# A nanobody against the helical face of a plasmid stabilization protein

The surface covered by this nanobody was a mostly helical face of a plasmid stabilization system protein from Planctomycetia. Two helical stretches, with an adjoining strand and loops, presented aromatic and aliphatic side chains alongside several acidic ones.

Target sequence: MPRSPRFHPLFTVDVLQSADWYESKAVGLGVGFTHEVETGIEALLSDPERRSNFHYGFRYWPIQRFPHLILYDVTPSEVLLFGVMHPSQEPSQWIARLG

Starting nanobody: EVQLVESGGGLVQPGGSLTLSCAASGSIAIFLVMAWYRQAPGKKRELVAGILELGQVFYMDSVKGRFTISRDNAKNSVYLQMNSLRAEDTAVYYCAAHRLSGARLTDYWGQGTLVTVSS

Here is the predicted structure of the unmutated complex.
């Protein structure tokens, strides 16, 4: 049974900011970024425990074509999606989302 | 169906001020993020400012301290107060609403309102 997703409110902000940056580099690149995030969420939700590597208290899922990682964790009933991080960024702002 | 209607664009001198408004109409879904984008002639569209349902805000660096975004959830409207306007702020400004449901990101866009900053 697939778990229900629950998104941190700042997840969408992460996506919008990165998509905007990529779109500024080439027409359509931000749309492509958003599509790969969506594809990553779909893949992640189908097998959320496939990634067992905890770092800073997160699991992370690489998206295709871009270096970004979807940051998440799982409970018995939910997948908690915390954000989308570029690996060169300081993780402290995402760690704060764990509460 | 969600429709976004911008207003408040116009011609203003450098150093002047302008307030943009965006109203969502039709059947109302709660939007988690509402935002302003702008596109200057010959340039790519860029994210200017956004506001979450509970009031958290974010801005592009070049507008911080000059622009203020605010939201009236009862009217399902968003506002952009633009102060200390500069020639580089000249653009068509678009209101957008962003929703994430399941794995899908859905965007709604207004038609845009022109802001011209010129002496």
């Amino acid at each position: 049974m697939p778990r229900s997703p629950r998104f941190h409110p700042l997840f969408t902000v992460d996506v919008l900011q990165s998509a905007d940056w990529y779109e500024s580099k080439a027409v359509g690149l931000g749309v492509g970024f958003t599509h790969e995030v969506e594809t990553g969420i779909e893949a992640l939700l189908s097998d959320p425990e496939r990634r067992s590597n905890f770092h800073y208290g997160f699991r992370y899922w690489p998206i295709q074509r871009f270096p970004h990682l979807i940051l998440y964790d799982v409970t018995p009933s939910e997948v908690l999606l915390f954000g989308v991080m570029h690996p060169s960024q300081e993780p402290s702002q995402w760690i704060a989302r764990l509460g | 169906e969600v429709q976004l209607v911008e207003s408040g664009g116009g011609l203003v001198q450098p150093g002047g001020s302008l307030t943009l408004s965006c109203a969502a109409s039709g059947s109302i879904a709660i939007f988690l993020v509402m935002a302003w984008y702008r596109q200057a002639p010959g340039k790519k569209r860029e994210l200017v400012a956004g506001i979450l349902e509970l009031g958290q805000v974010f801005y592009m660096d070049s507008v911080k301290g000059r622009f203020t975004i605010s939201r009236d959830n009862a009217k399902n409207s968003v506002y952009l107060q633009m102060n200390s306007l500069r020639a580089e702020d000249t653009a068509v400004y678009y209101c957008a609403a962003h929703r994430l449901s399941g794995a899908r990101l859905t965007d709604y866009w207004g038609q845009g309102t022109l802001v011209t900053v010129s002496s």

All structures and effects on binding described here were computational predictions, not measurements. Each variant was built on the best design so far, called the working design, and compared with it. Numbering runs sequentially along each chain and follows no antibody scheme.

## CDR2 and CDR3 along the two helices

Q56S + F58A + R104K came out far behind the starting design in the prediction. In the binder's CDR2 loop, Phe58 had rested against target Val13 and Gln56 had grazed target Leu10, while Arg104 in CDR3 had just reached target Glu38. After the edits, the nanobody could not be placed reliably on the target. Losing the phenyl ring plausibly removed a hydrophobic support, although any of the three edits could have contributed.

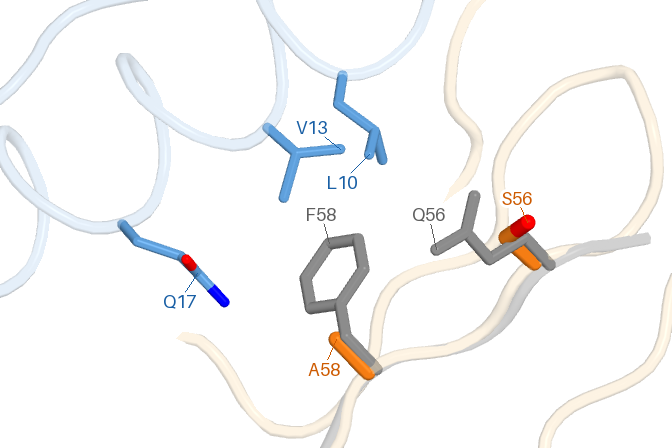
F58A and Q56S are laid onto the earlier design's pose near target Leu10, Val13 and Gln17, with old side chains in gray, new ones in orange and target residues in blue. Dashes in these pictures mark polar contacts in a single prediction; some don't hold up in repeat predictions, and the text doesn't count them.

Q56Y + R104N was expected to be a much weaker binder, and its position on the target was uncertain. Binder Gln56 and Arg104 had made only glancing contact with target Leu10 and Glu38, which hardly explained so large a fall. Removing a positive charge beside an acidic helix may have mattered, as may the bulk of tyrosine.

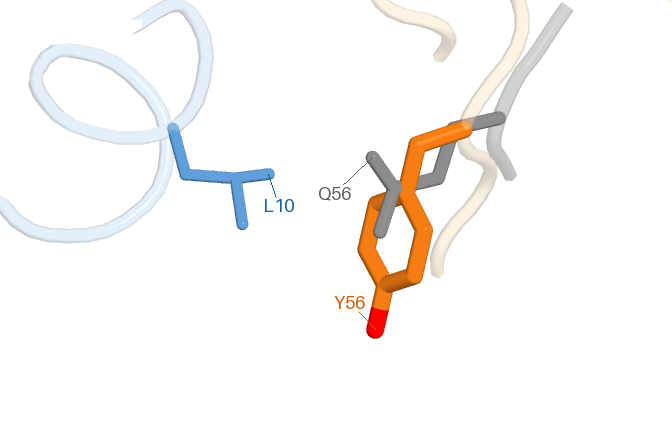
Q56Y is shown beside target Leu10.

With A103G + L105P, both in CDR3, the design fell far behind in the prediction. Binder Ala103 had sat against target Ile41 and Glu42, and binder Leu105 had lain on target Thr34 while making a backbone hydrogen bond to Glu38. No dependable arrangement emerged for the variant. Proline lacks an amide hydrogen and restricts the backbone, whereas glycine loosens it, so the pair may have changed the shape of the loop.

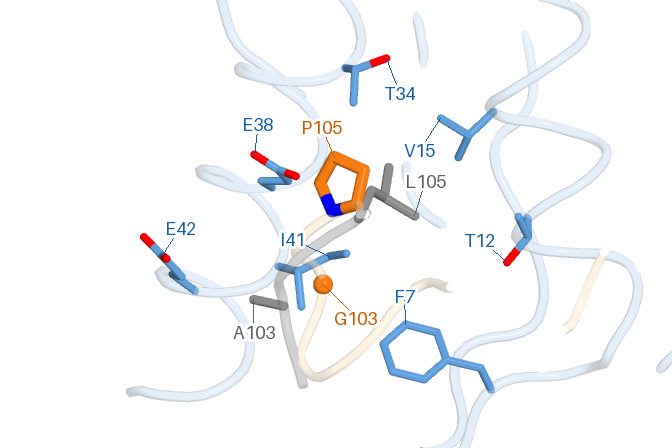
L105P and A103G are overlaid on the earlier pose, with target residues including Thr34, Glu38, Ile41 and Glu42.

The prediction put F58E + L105V far behind as well. The binder's ring over target Val13 became a carboxylate, which is costly to bury against a nonpolar surface, and its leucine beside target Thr34 became a shorter, beta-branched residue. The complex was too uncertain to show what either replacement did.

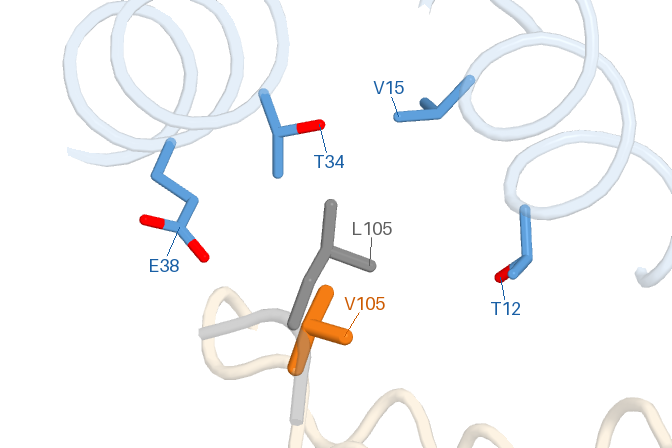
L105V is placed on the earlier pose among target Thr12, Val15, Thr34 and Glu38.

A much weaker binder was expected from L100D + L105Y. In CDR3, Leu100 had leaned against target Phe7 and Phe11, an aromatic patch offering little to compensate a negative charge. Tyrosine at binder position 105 may also have needed more room than it had beside target Thr34 and Glu38. Without a trustworthy pose, neither explanation could be checked.

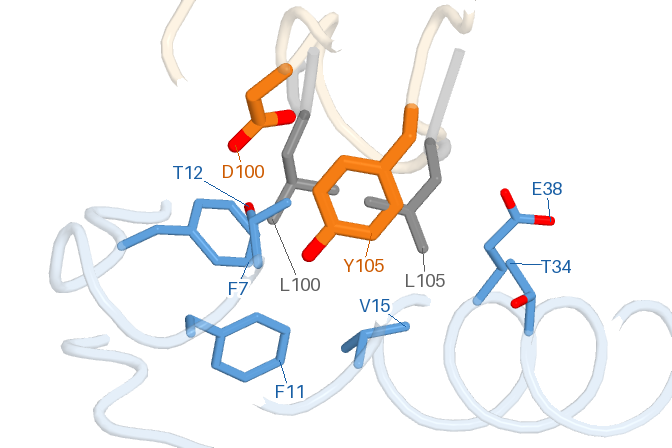
L105Y and L100D are laid onto the earlier pose, with target Phe7, Phe11, Thr34 and Glu38 among the residues drawn.

F58Y, on its own, came out far behind in the prediction. Adding just a hydroxyl to the binder ring that covered target Val13 left the nanobody without a well-defined placement. This suggested that the ring's tip had little room or no suitable polar partner, though the original contact alone did not account for such sensitivity. The starting sequence remained the working design.

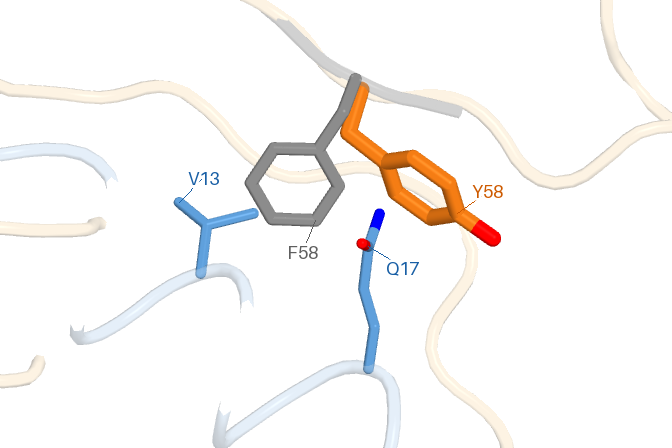
F58Y is superimposed on the earlier pose beside target Val13 and Gln17.

## CDR2 and its surroundings

L54D + V57T came out ahead in the prediction and became the working design. Neither CDR2 position held a consistent contact with the target before or after, so direct contacts did not explain the gain. Both edits made hydrophobic side chains more polar, which may have suited exposure to water or favored a useful loop shape.

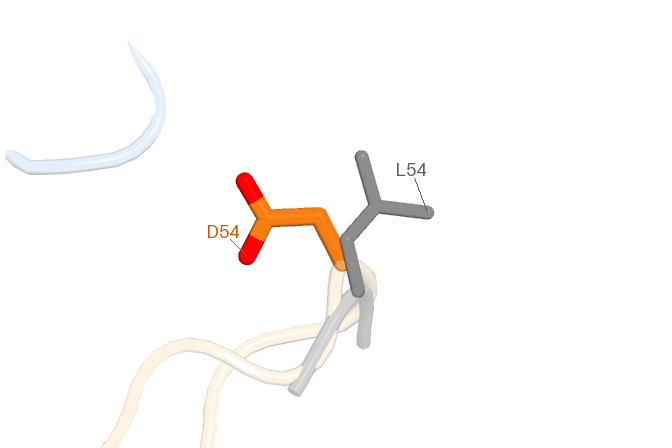
L54D is shown with no target residue close enough to be drawn.

Against that new working design, F58L + L105D was expected to bind much more weakly. Leucine kept binder position 58 hydrophobic but gave up the flat ring against target Val13. Aspartate at binder position 105 introduced a negative charge where the backbone had bonded to target Glu38, inviting repulsion. The variant had no settled binding geometry, and the edits were dropped.

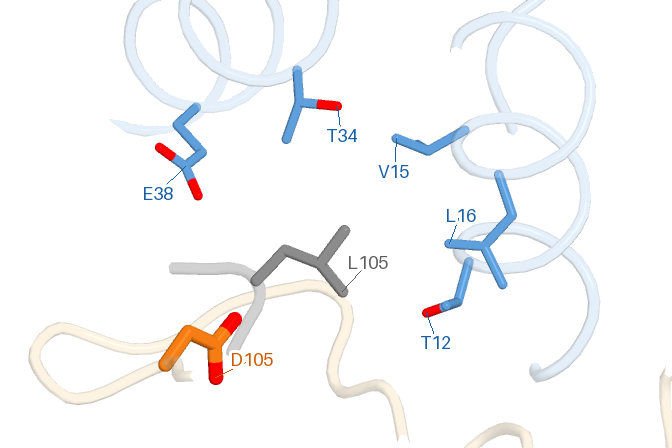
L105D is set onto the earlier pose near target Thr12, Val15, Leu16, Thr34 and Glu38.

## The aromatic patch and its neighbors

L100F + G102P + A103V was expected to be a stronger binder, and all three CDR3 edits were carried forward. Binder Phe100 kept the leucine's contacts with target Phe7 and Phe11 and extended to Thr12 and Ile41, apparently spanning the space between the helices. Binder Val103 met target Ile41 and Glu42 as alanine had, while position 102 stayed at the fringe. Elsewhere, binder Leu32 settled against target Thr12, and framework Lys44 lost touch with target Ala26. The broader reach of the ring was an appealing explanation, but this variant alone could not establish it.

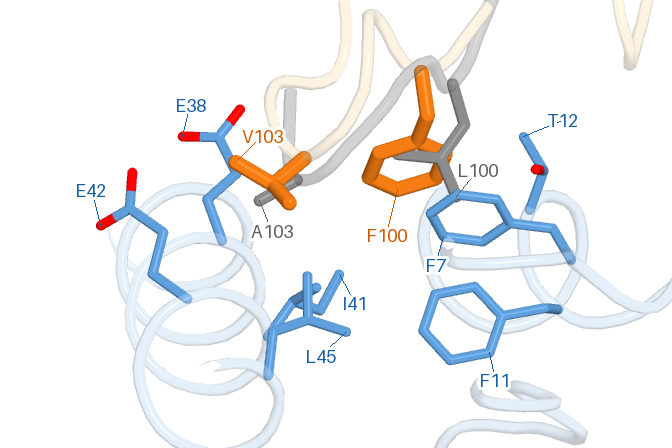
L100F and A103V are shown with target residues including Phe7, Phe11, Thr12, Ile41 and Glu42.

D54F + F100Q dropped far behind in the prediction. Binder Gln100 still lay against target Phe7 and formed a hydrogen bond to Thr12, but it no longer covered Phe11 or Ile41. Binder Asp54 had by then been skimming target Pro9, whereas Phe54 found no lasting contact. New contacts from binder Leu32 to target Pro9 and from binder Leu105 to target Thr12 did not rescue the variant. A hydrogen bond was probably a poor exchange for buried nonpolar surface.

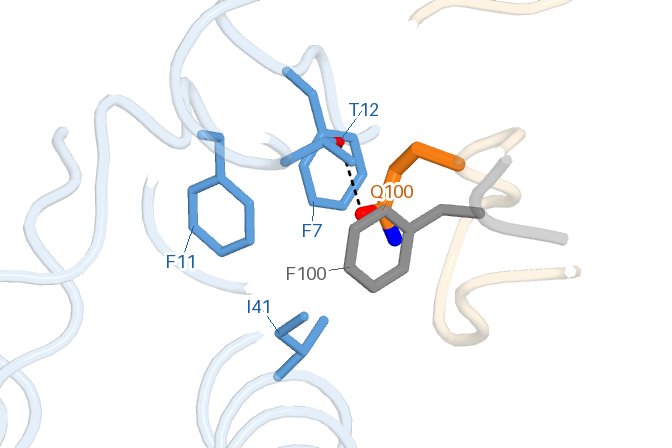
F100Q is shown among target Phe7, Phe11, Thr12 and Ile41.

For V33W + L52R + V103K, much weaker binding was predicted. Val33 in the binder's CDR1 had fitted against target Thr12 and Leu16, Leu52 in CDR2 against target Pro9, Leu10 and Val13, and Val103 in CDR3 against target Ile41 and Glu42. A bulky indole and two long, charged side chains may have been hard to accommodate on these largely nonpolar sites. No credible complex was available to tell their effects apart.

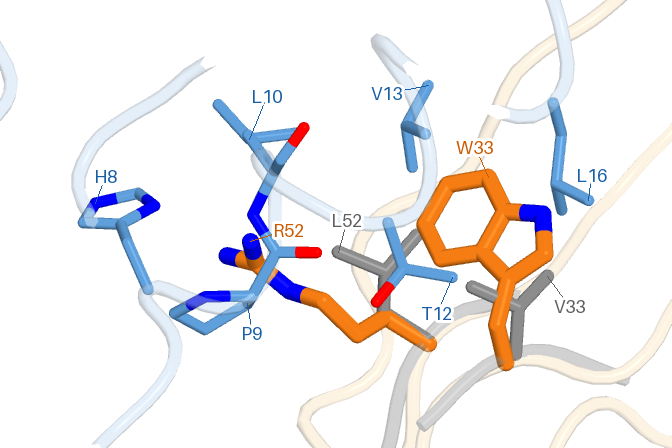
V33W and L52R are overlaid on the earlier pose near target His8, Pro9, Leu10, Thr12, Val13 and Leu16.

The single reversal F100L came out far behind in the prediction. Leucine at binder position 100 retained target Phe7 but lost the ring's contacts with Phe11, Thr12 and Ile41. Since nothing else was edited, this comparison isolated the value of phenylalanine. Hydrophobicity alone seemed insufficient, and the site appeared to need the reach and flat face of a ring.

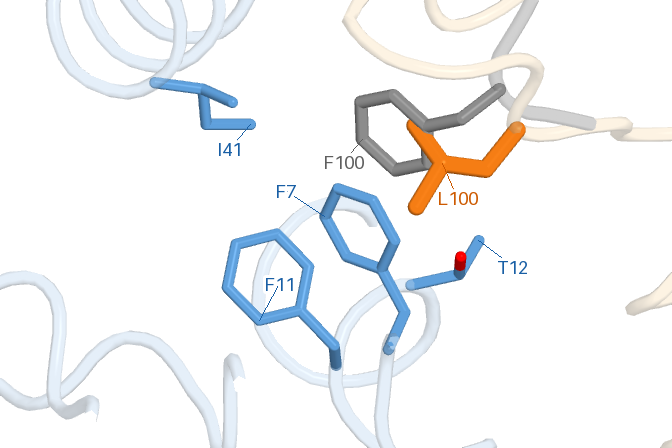
F100L is shown against target Phe7, Phe11, Thr12 and Ile41.

P102G + V103A moved ahead in the prediction, giving a working design that kept Phe100 with the original residues restored at 102 and 103. Binder Gly102 brushed target Pro5 and Phe7 as proline had, and binder Ala103 kept target Ile41 and Glu42. Farther away, binder Phe58 gained contact with target Gln17. The local contacts did not explain the improvement, although the loop may have sat with less strain. The result also showed that Phe100 had not needed the two edits that arrived with it.

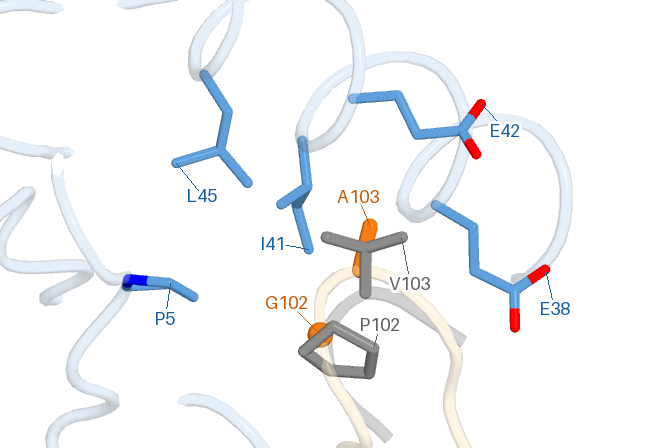
V103A and P102G are shown with target Pro5, Glu38, Ile41, Glu42 and Leu45.

## CDR1 beside target Thr12 and Leu16

L32D was expected to make a stronger binder and was carried forward. In CDR1, Leu32 had simply rested against target Thr12; aspartate preserved that contact and added a hydrogen bond. Binder Phe100 also reached target Val15. A carboxylate is a good acceptor for a threonine hydroxyl, so the gain plausibly came from satisfying a polar group while keeping the neighboring hydrophobic contacts intact.

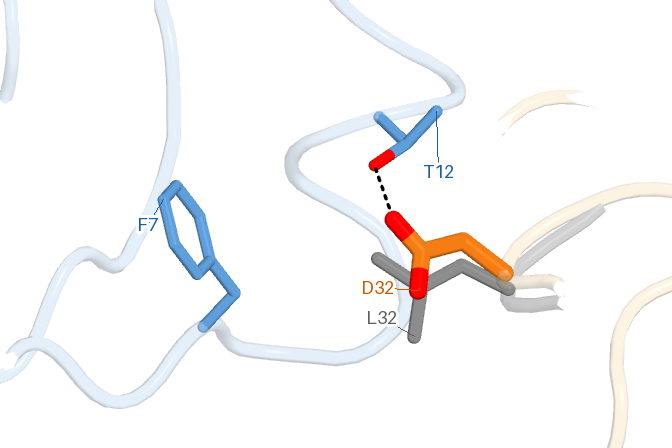
L32D is shown near target Phe7 and Thr12.

V33F + F100Y came out behind in the prediction. Binder Phe33 kept target Leu16 but traded Thr12 for Val13, and binder Tyr100 kept the phenylalanine's contacts except target Val15. Binder Leu105 gained target Leu16, yet framework Leu47 lost target Leu16 and Gln17. A salt bridge that the working design made between binder Arg104 and target Glu42 also disappeared. These scattered changes suggested that the extra bulk had shifted the nanobody on the surface, though neither edit could be singled out.

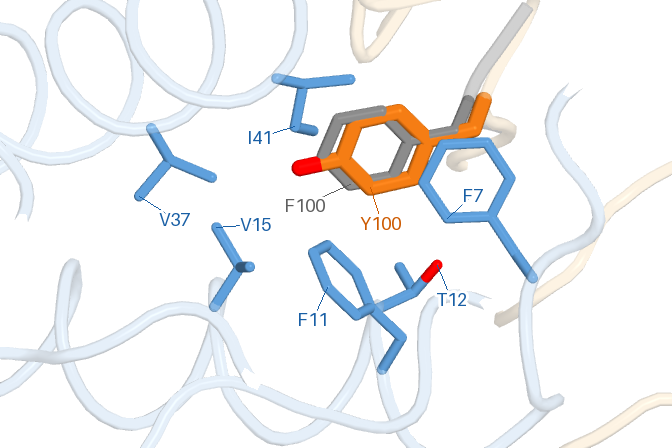
F100Y is shown among target Phe7, Phe11, Thr12, Val15, Val37 and Ile41.

## The flanks at target Leu10 and Glu42

A weaker binder was predicted for L52M + Q56V + A103L. Binder Met52 covered target Pro9, Leu10 and Val13 just as leucine had, while binder Val56 gave up the faint contact with target Leu10. In CDR3, Leu103 kept target Glu42 but reached Leu45 in place of Ile41, and binder Arg104 lost its salt bridge to target Glu38. A displaced CDR3 could have been responsible, as could the greater flexibility of methionine.

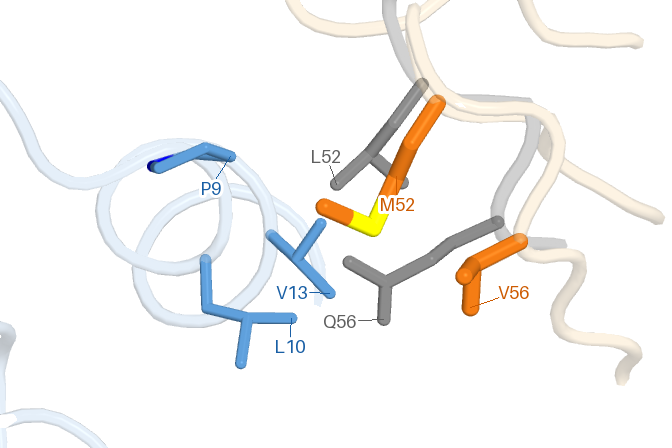
L52M and Q56V are shown beside target Pro9, Leu10 and Val13.

V33K + F100Q + R104H landed far behind in the prediction, with no reliable placement on the target. The edits put a charge where binder Val33 had met target Thr12 and Leu16, removed the binder's ring from the aromatic patch, and replaced the arginine that paired with target Glu38 and Glu42. Histidine is shorter than arginine and mostly uncharged at neutral pH, so it was unlikely to maintain those salt bridges. Each edit was a plausible liability.

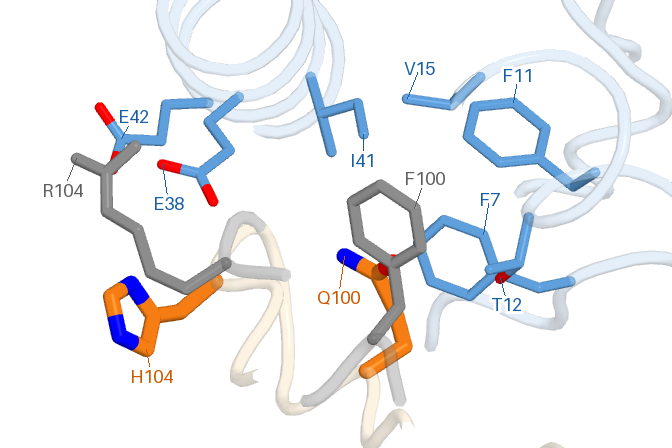
F100Q and R104H are shown with target residues including Phe7, Phe11, Glu38 and Glu42.

Q56I + A103Y came out about level in the prediction, and the working design was left unchanged. Binder Tyr103 kept target Ile41 and Glu42, extended to Glu38 and formed a hydrogen bond with Glu42. Meanwhile, binder Arg104 lost its salt bridge to that same Glu42, and binder Ile56 had no persistent partner where glutamine had grazed target Leu10. Gains and losses may have cancelled, suggesting that position 103 could hold a large side chain without profiting from it.

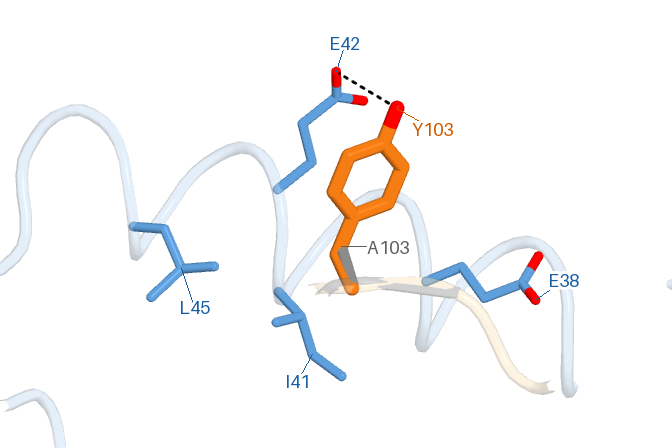
A103Y is shown beside target Glu38, Ile41, Glu42 and Leu45.

## The whole interface

The best design overall carried L32D + L54D + V57T + L100F and was expected to be a much stronger binder than the starting nanobody. Its interface was predicted with confidence.

Final sequence: EVQLVESGGGLVQPGGSLTLSCAASGSIAIFDVMAWYRQAPGKKRELVAGILEDGQTFYMDSVKGRFTISRDNAKNSVYLQMNSLRAEDTAVYYCAAHRFSGARLTDYWGQGTLVTVSS

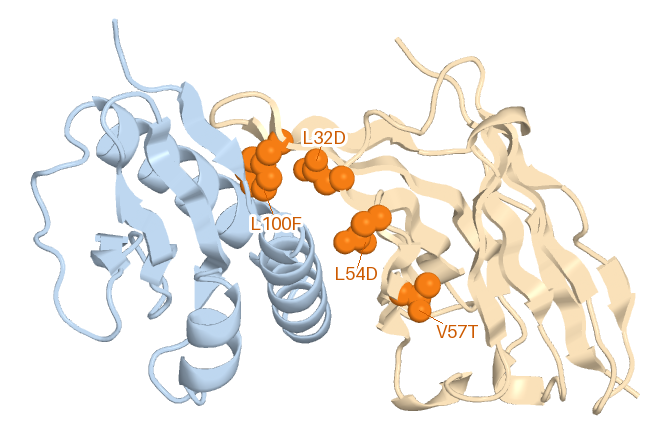
The whole final complex is shown with the target in pale blue, the binder in pale orange and the side chains that differ from the start as orange spheres.

The predictions favored a hydrophobic center with well-matched polar partners around it. The clearest preference was for phenylalanine at binder position 100, against target Phe7, Phe11, Thr12, Val15 and Ile41. Leucine was much poorer there, and variants containing aspartate, glutamine or tyrosine all fell behind. Phenylalanine was also favored at binder position 58, over target Val13, where even tyrosine was strongly disfavored. At binder position 32, aspartate was preferred to leucine and supplied a hydrogen bond to target Thr12. The polar pair Asp54 and Thr57 in CDR2 helped with little direct contact.

Other preferences were less certain because they rested on combined edits. The predictions favored keeping the binder's aliphatic Val33 on target Thr12 and Leu16, and its Leu52 on target Pro9, Leu10 and Val13. In CDR3, they favored Gly102 with Ala103, a positive Arg104 facing target Glu38 and Glu42, and Leu105 beside target Thr34 with its backbone bonded to Glu38. Binder Lys44, Leu47 and His98 completed the interface but were never varied. The changes to avoid, as far as the predictions went, were new charge or extra bulk on the nonpolar contacts at binder positions 33, 52, 58, 100 and 105, proline at 105, and the loss of either phenyl ring or of Arg104.